Editing a minibinder against a putative phage cell wall peptidase

The starting design is a 65-residue minibinder with three helices and two short strands, lying across surface loops of its target, a putative NlpC/P60 family phage cell wall peptidase from an unclassified Methylibium. All structures and binding effects described here are computed predictions, with none measured in a laboratory.

Target sequence: MNRAQVVAAARGWIGTPYQHQQRLKGVAVDCAGLVIGVARELGIVPPEMDVTGYLRLPDGASLIAYCDQFMTRVPLIEAMPGDVPVVCHPRSPRRHAAHMGIFGDYPGGLSLIHANGTKVVEHRFDEDTRSRTLQVYRMPGVE

Starting binder sequence: QNEGSMSMKEKKEILEKVKKAAEESGDKNIIRQYKRALREYNYLKKKGIKTDDFFSEDLQEFDRQ

The binder's first two helices meet the target between Pro17 and Leu24. Its third helix and the preceding loop rest against target Leu55, Arg56 and Leu57, and that loop also reaches target His89 and Arg91. Residues belong to the binder unless marked as the target's. Each mutant is built on and compared with the reference, the best design so far.

1. Problem: What happens when Phe62, in the third helix, changes to Gln? Solution: Predicted affinity decreases, and the edit is dropped. Phe62 only grazes target Arg56, yet the mutant cannot be placed reliably on the target. So faint a contact does not explain the result; perhaps the ring supports the binder's own fold.

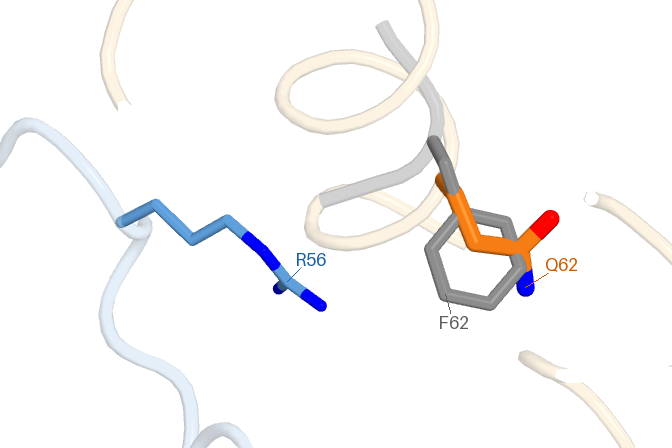
Phe62 to Gln beside target Arg56, with the old side chain in gray, the new one in orange and the target in blue. Only one of the repeated predictions is pictured each time, with dashes for its possible hydrogen bonds; some don't hold up in repeat predictions, and the text doesn't count them.

2. Problem: How do two loop edits, Glu3 to Tyr and Phe55 to Thr, fare together? Solution: The mutant ranks lower and is set aside. Glu3 only brushes the target, whereas Phe55 rests against target Leu57, His89 and Arg91. The mutant's placement is uncertain. A small threonine plausibly cannot cover the ring's patch, though either edit could be responsible.

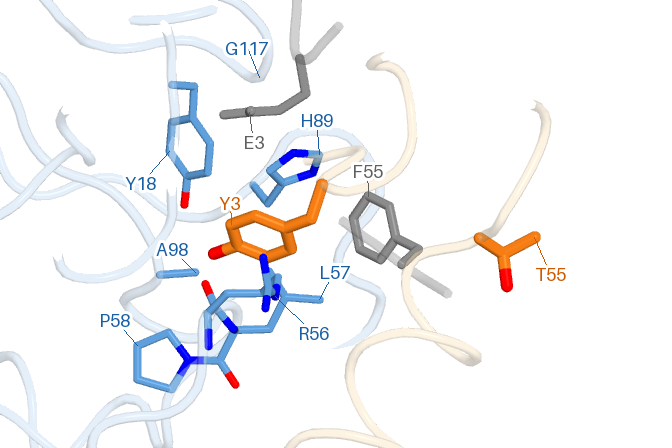
Glu3 to Tyr and Phe55 to Thr, overlaid on the reference pose, with target Leu57, His89 and Gly117 among the residues shown.

3. Problem: What follows from Gln33 to Asn in the second helix, with Phe54 to Met and Phe55 to Tyr in the loop? Solution: Predicted affinity increases greatly, and this mutant becomes the reference. Gln33 engages only target Gln22. The shorter Asn33 keeps the backbone hydrogen bond to it, nestles against target Gln21, and bonds to that residue's backbone and side chain and to target Asp50. Met54 trades target Tyr18 for His89, while Tyr55 keeps the ring's packing and adds a hydrogen bond to target His89. Val18, Asn29 and Arg32 also gain contacts. The Asn33 network looks important, but this mutant cannot separate the edits.

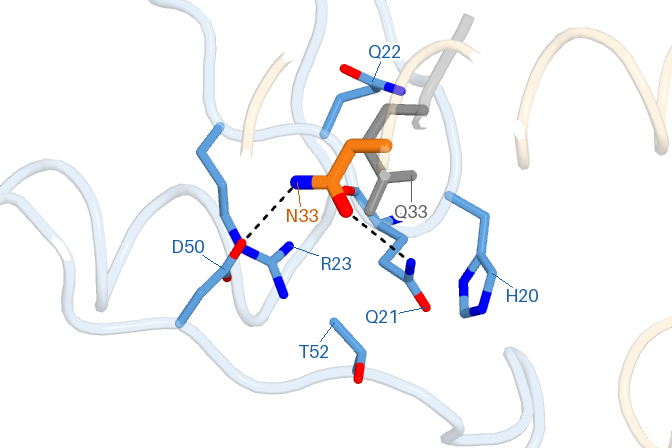
Gln33 to Asn among target Gln21, Gln22, Asp50 and their neighbors.

4. Problem: What does Met6 to Lys do in the first strand? Solution: The predicted effect is positive, and the edit is carried forward. Methionine lies against target Tyr18 and Thr118, whereas lysine forms hydrogen bonds with the backbone of target Tyr18 and Gly117. Available backbone carbonyls probably make this site better suited to a hydrogen bond donor.

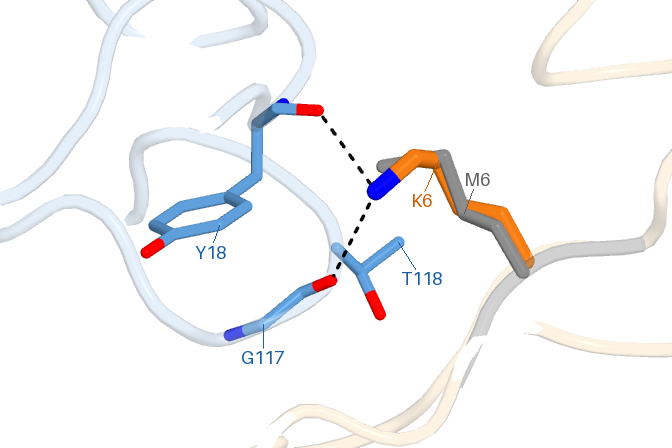
Met6 to Lys near target Tyr18, Gly117 and Thr118.

5. Problem: How does the second helix respond to Arg36 to Leu and Ala37 to Met? Solution: The mutant ranks higher, so both edits join the reference. Leu36 preserves packing against target Gln21 while removing a positive charge near target Arg56. Met37 offers target Gln19 a larger side chain. Elsewhere, Met54 picks up target Tyr18, and Lys6 loses its bond to target Gly117. Reduced repulsion and fuller packing are both plausible causes.

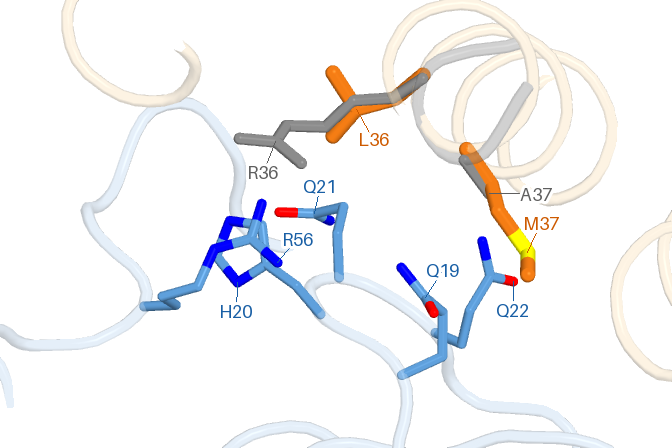
Arg36 to Leu and Ala37 to Met, with target Gln19 through Gln22 and Arg56.

6. Problem: What about Arg32 to Ala and Leu36 to Val in the second helix, plus Gln60 to Leu in the third? Solution: Predicted affinity decreases sharply, and the reference stands. Ala32 gives up a salt bridge to target Asp50 and packing against target Thr52. Val36 scarcely reaches target Gln21, and Leu60 only skims target Leu57, where glutamine sits closely. Asn33 and Tyr55 also lose some packing. With several patches loosening at once, no single edit can be blamed.

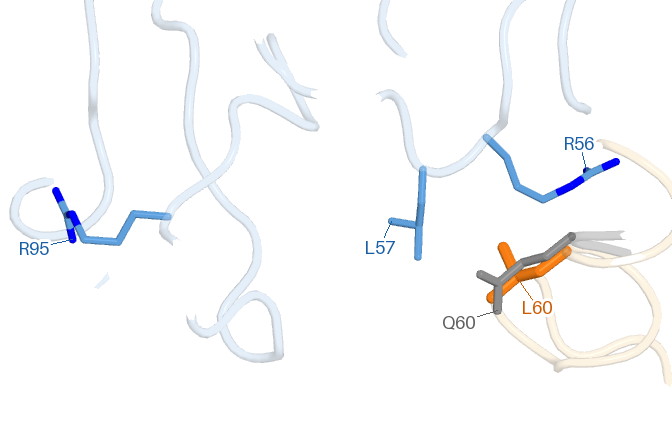
Gln60 to Leu with target Arg56, Leu57 and Arg95.

7. Problem: What is the effect of Asn33 to Ser alone? Solution: It is expected to reduce affinity, so Asn33 stays. Serine bonds to target Gln22 but loses the links to target Gln21 and Asp50, and neighboring Arg32 loses its contacts too. A short hydroxyl side chain apparently cannot bridge these partners as asparagine's amide does.

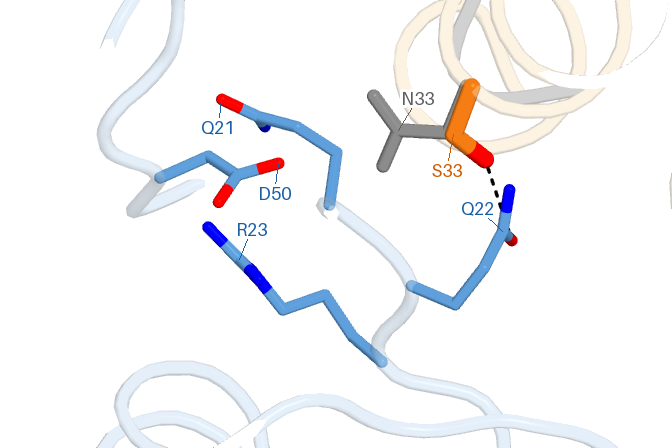
Asn33 to Ser beside target Gln21, Gln22, Arg23 and Asp50.

8. Problem: How does Gln60 to Asn compare with the reference? Solution: It ranks lower and is not kept. One methylene shorter, the side chain now only brushes target Leu55 and Leu57. Met54 also loses target Tyr18, and Tyr55 its bond to target His89. Since the amide is unchanged, reach toward target Leu57 probably matters.

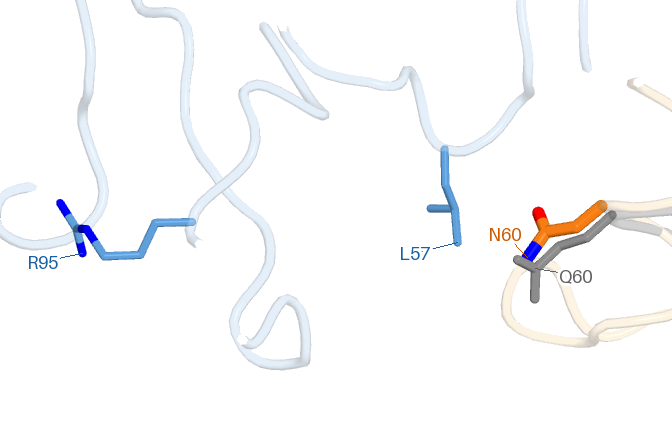
Gln60 to Asn with target Leu57 and Arg95.

9. Problem: What do Leu59 to Met and Asp63 to Ser do in the third helix? Solution: The pair is predicted to be harmful and is discarded. Met59 lies against target Arg56 just as leucine does. Asp63, however, holds that arginine through packing, a salt bridge and a hydrogen bond to its backbone, while Ser63 retains only packing against target Leu55. The arginine now pairs with Asp52 but also sits near the positive Lys11. Losing the carboxylate at 63 is the likelier cause, though it is not isolated.

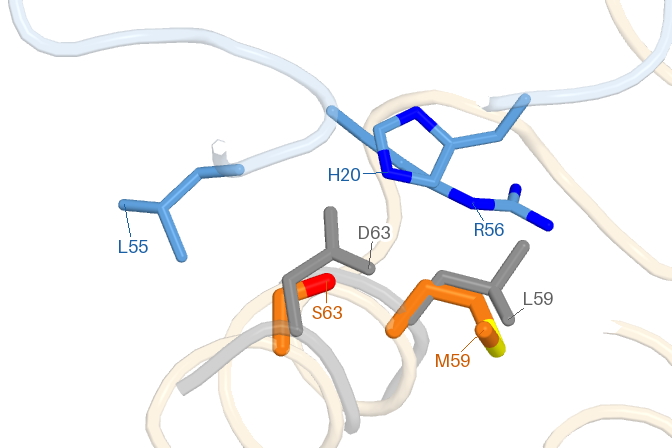
Asp63 to Ser and Leu59 to Met near target His20, Leu55 and Arg56.

10. Problem: What happens with Tyr55 to Phe, which restores the starting residue? Solution: The edit is predicted to be harmless, with no clear gain, and the reference keeps Tyr55. Phenylalanine still covers target Leu57, His89 and Arg91, losing only the hydrogen bond to the histidine. The ring therefore seems to matter more than the hydroxyl, which suggests that mutant 3 owes its gain mainly to its other edits.

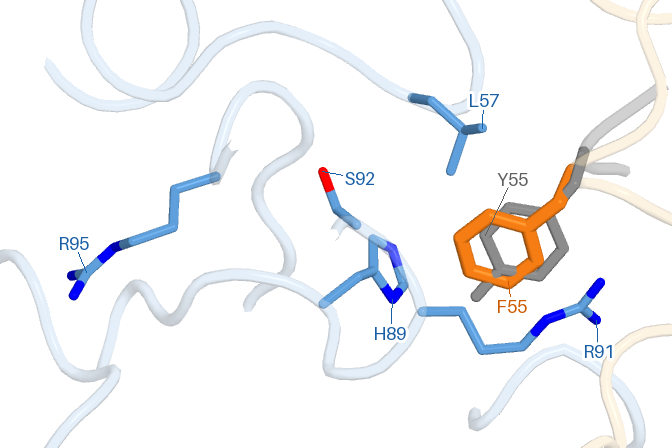
Tyr55 to Phe among target Leu57, His89, Arg91 and nearby residues.

11. Problem: Where does a mutant with Phe62 to Glu and Asp63 to Val rank? Solution: It ranks lower, leaving the reference unchanged. Neither new side chain keeps a lasting contact with the target. As in mutant 9, target Arg56 loses Asp63 and ends up near Asp52 and Lys11. An acid one position along the helix apparently cannot substitute, although removing Phe62 may contribute too.

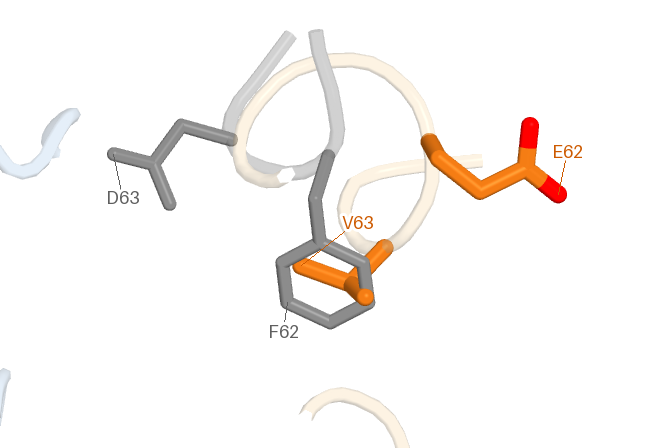
Asp63 to Val and Phe62 to Glu, with the old binder overlaid on the new pose and no target residue near enough to draw.

12. Problem: What results from Glu40 to Asn in the second helix together with Phe62 to Ser? Solution: The predicted effect is strongly negative, and both edits are dropped. Glu40 forms a hydrogen bond with target Gln19 and a salt bridge with target Arg56; the shorter, neutral asparagine makes neither. Position 62 grazes that arginine before and after. New contacts from Gln60, Asp63 and Arg64 do not compensate. The lost acid is a reasonable explanation, but mutant 1 shows that replacing Phe62 can carry its own cost.

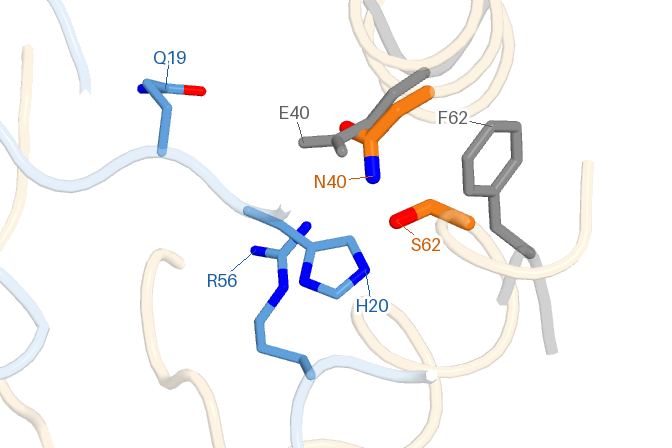
Glu40 to Asn and Phe62 to Ser with target Gln19, His20 and Arg56.

13. Problem: How does Glu3 to Tyr fare when paired with Val18 to Lys in the first helix? Solution: The mutant ranks far lower and is set aside. In the reference, Glu3 rests against target Asn116, and Val18 against target Gln22 and Leu24. The mutant has no dependable placement, so its contacts cannot be read. A charge beside the target's leucine may be unfavorable, but Tyr3 also appears in mutant 2 and remains suspect.

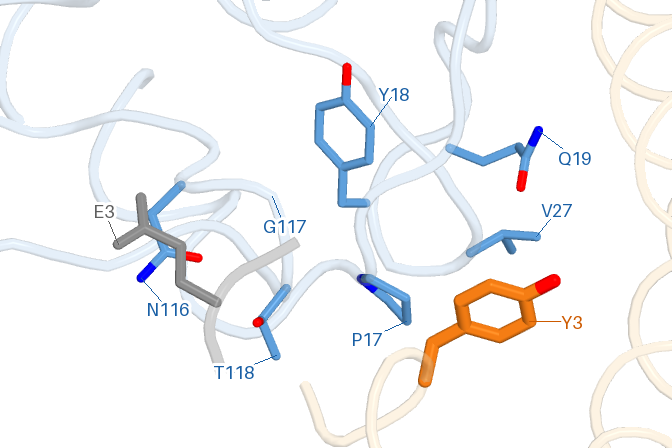
Glu3 to Tyr, overlaid on the reference pose, with target residues including Tyr18, Asn116 and Gly117.

14. Problem: What comes of one edit in each helix, Lys11 to Leu, Asn33 to Gly and Gln60 to Glu? Solution: Together they are expected to reduce affinity greatly, and none is kept. Leu11 cannot make lysine's hydrogen bond to target Gln19, and Glu40 loses its bond to the same residue. Gly33 retains only the backbone bond to target Gln22, while Glu60 still lies against target Leu57. The lost polar contacts probably dominate, and glycine may also weaken the helix.

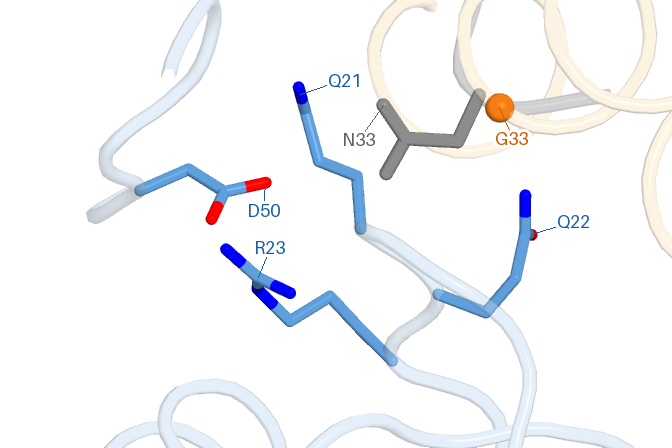
Asn33 to Gly near target Gln21, Gln22, Arg23 and Asp50.

15. Problem: What if the second helix takes Ile30 to Thr and Asn33 to Gln? Solution: Predicted affinity decreases steeply, and the reference holds. Thr30 maintains contact with target Leu24, but Gln33 again engages only target Gln22, giving up target Gln21 and Asp50. Val18 and Met54 each lose a packing partner, though Met54 gains target His89. Taken with the serine and glycine mutants, this suggests that position 33 needs an amide of just the right length, although a more polar residue at 30 may share the blame.

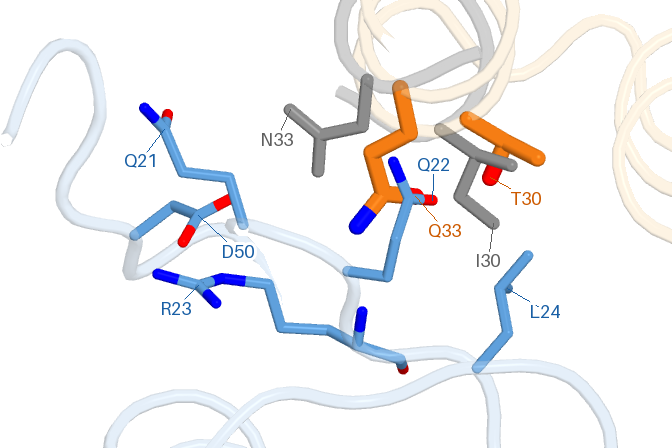
Asn33 to Gln and Ile30 to Thr with target Gln21 through Leu24 and Asp50.

16. Problem: What does Arg32 to Asn do by itself? Solution: Predicted affinity is about unchanged, and Arg32 remains. Asparagine loses both the salt bridge to target Asp50 and the packing against target Thr52. Perhaps water competes for these charges, leaving the bridge worth little. This hints that the drop in mutant 6 owes more to positions 36 and 60.

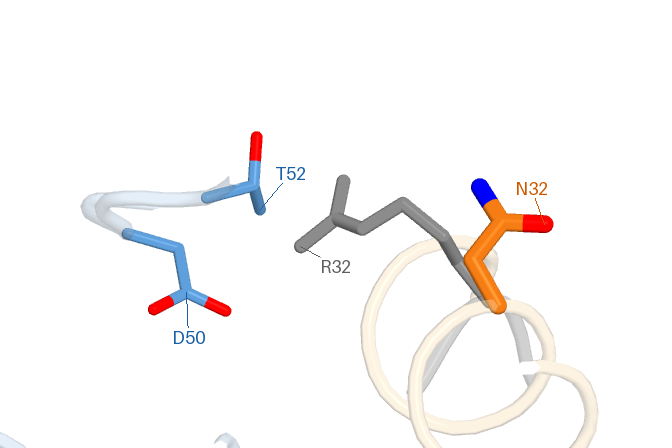
Arg32 to Asn with target Asp50 and Thr52.

The best design overall is mutant 5, which ranks far higher than the start and has a confidently predicted interface. It carries Met6 to Lys, Gln33 to Asn, Arg36 to Leu, Ala37 to Met, Phe54 to Met and Phe55 to Tyr.

Final binder sequence: QNEGSKSMKEKKEILEKVKKAAEESGDKNIIRNYKLMLREYNYLKKKGIKTDDMYSEDLQEFDRQ

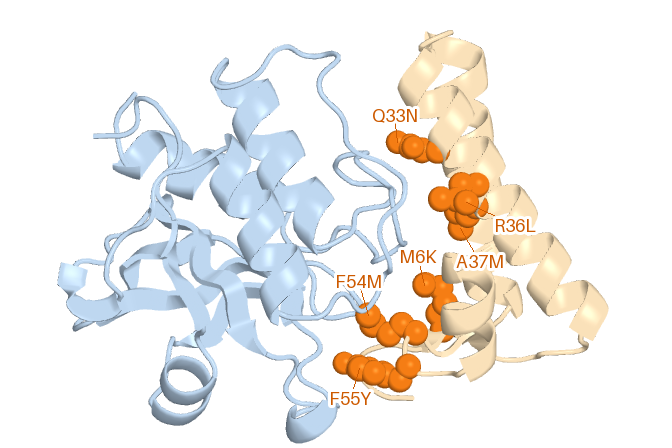
The final complex, with the target in pale blue, the binder in pale orange and side chains that differ from the start as orange spheres.

What does this target want from a binder? Along the target's glutamine-rich loop, the predictions favor well-placed hydrogen bonds: Asn33 to target Gln21 and Asp50, Lys6 to the backbone of target Tyr18, and probably Lys11 to target Gln19. Nonpolar side chains at 18, 30, 36 and 37 supply the surrounding packing, though none is tested alone. Around target Arg56, they appear to favor acids at 40 and 63. Against target Leu57, they favor glutamine's reach at 60 and an aromatic ring at 55, either Tyr or Phe. The Arg32 salt bridge appears optional. The predictions argue against resizing Asn33, shortening Gln60, removing acids or placing positive charge near target Arg56, and replacing Phe62, however little it touches the target.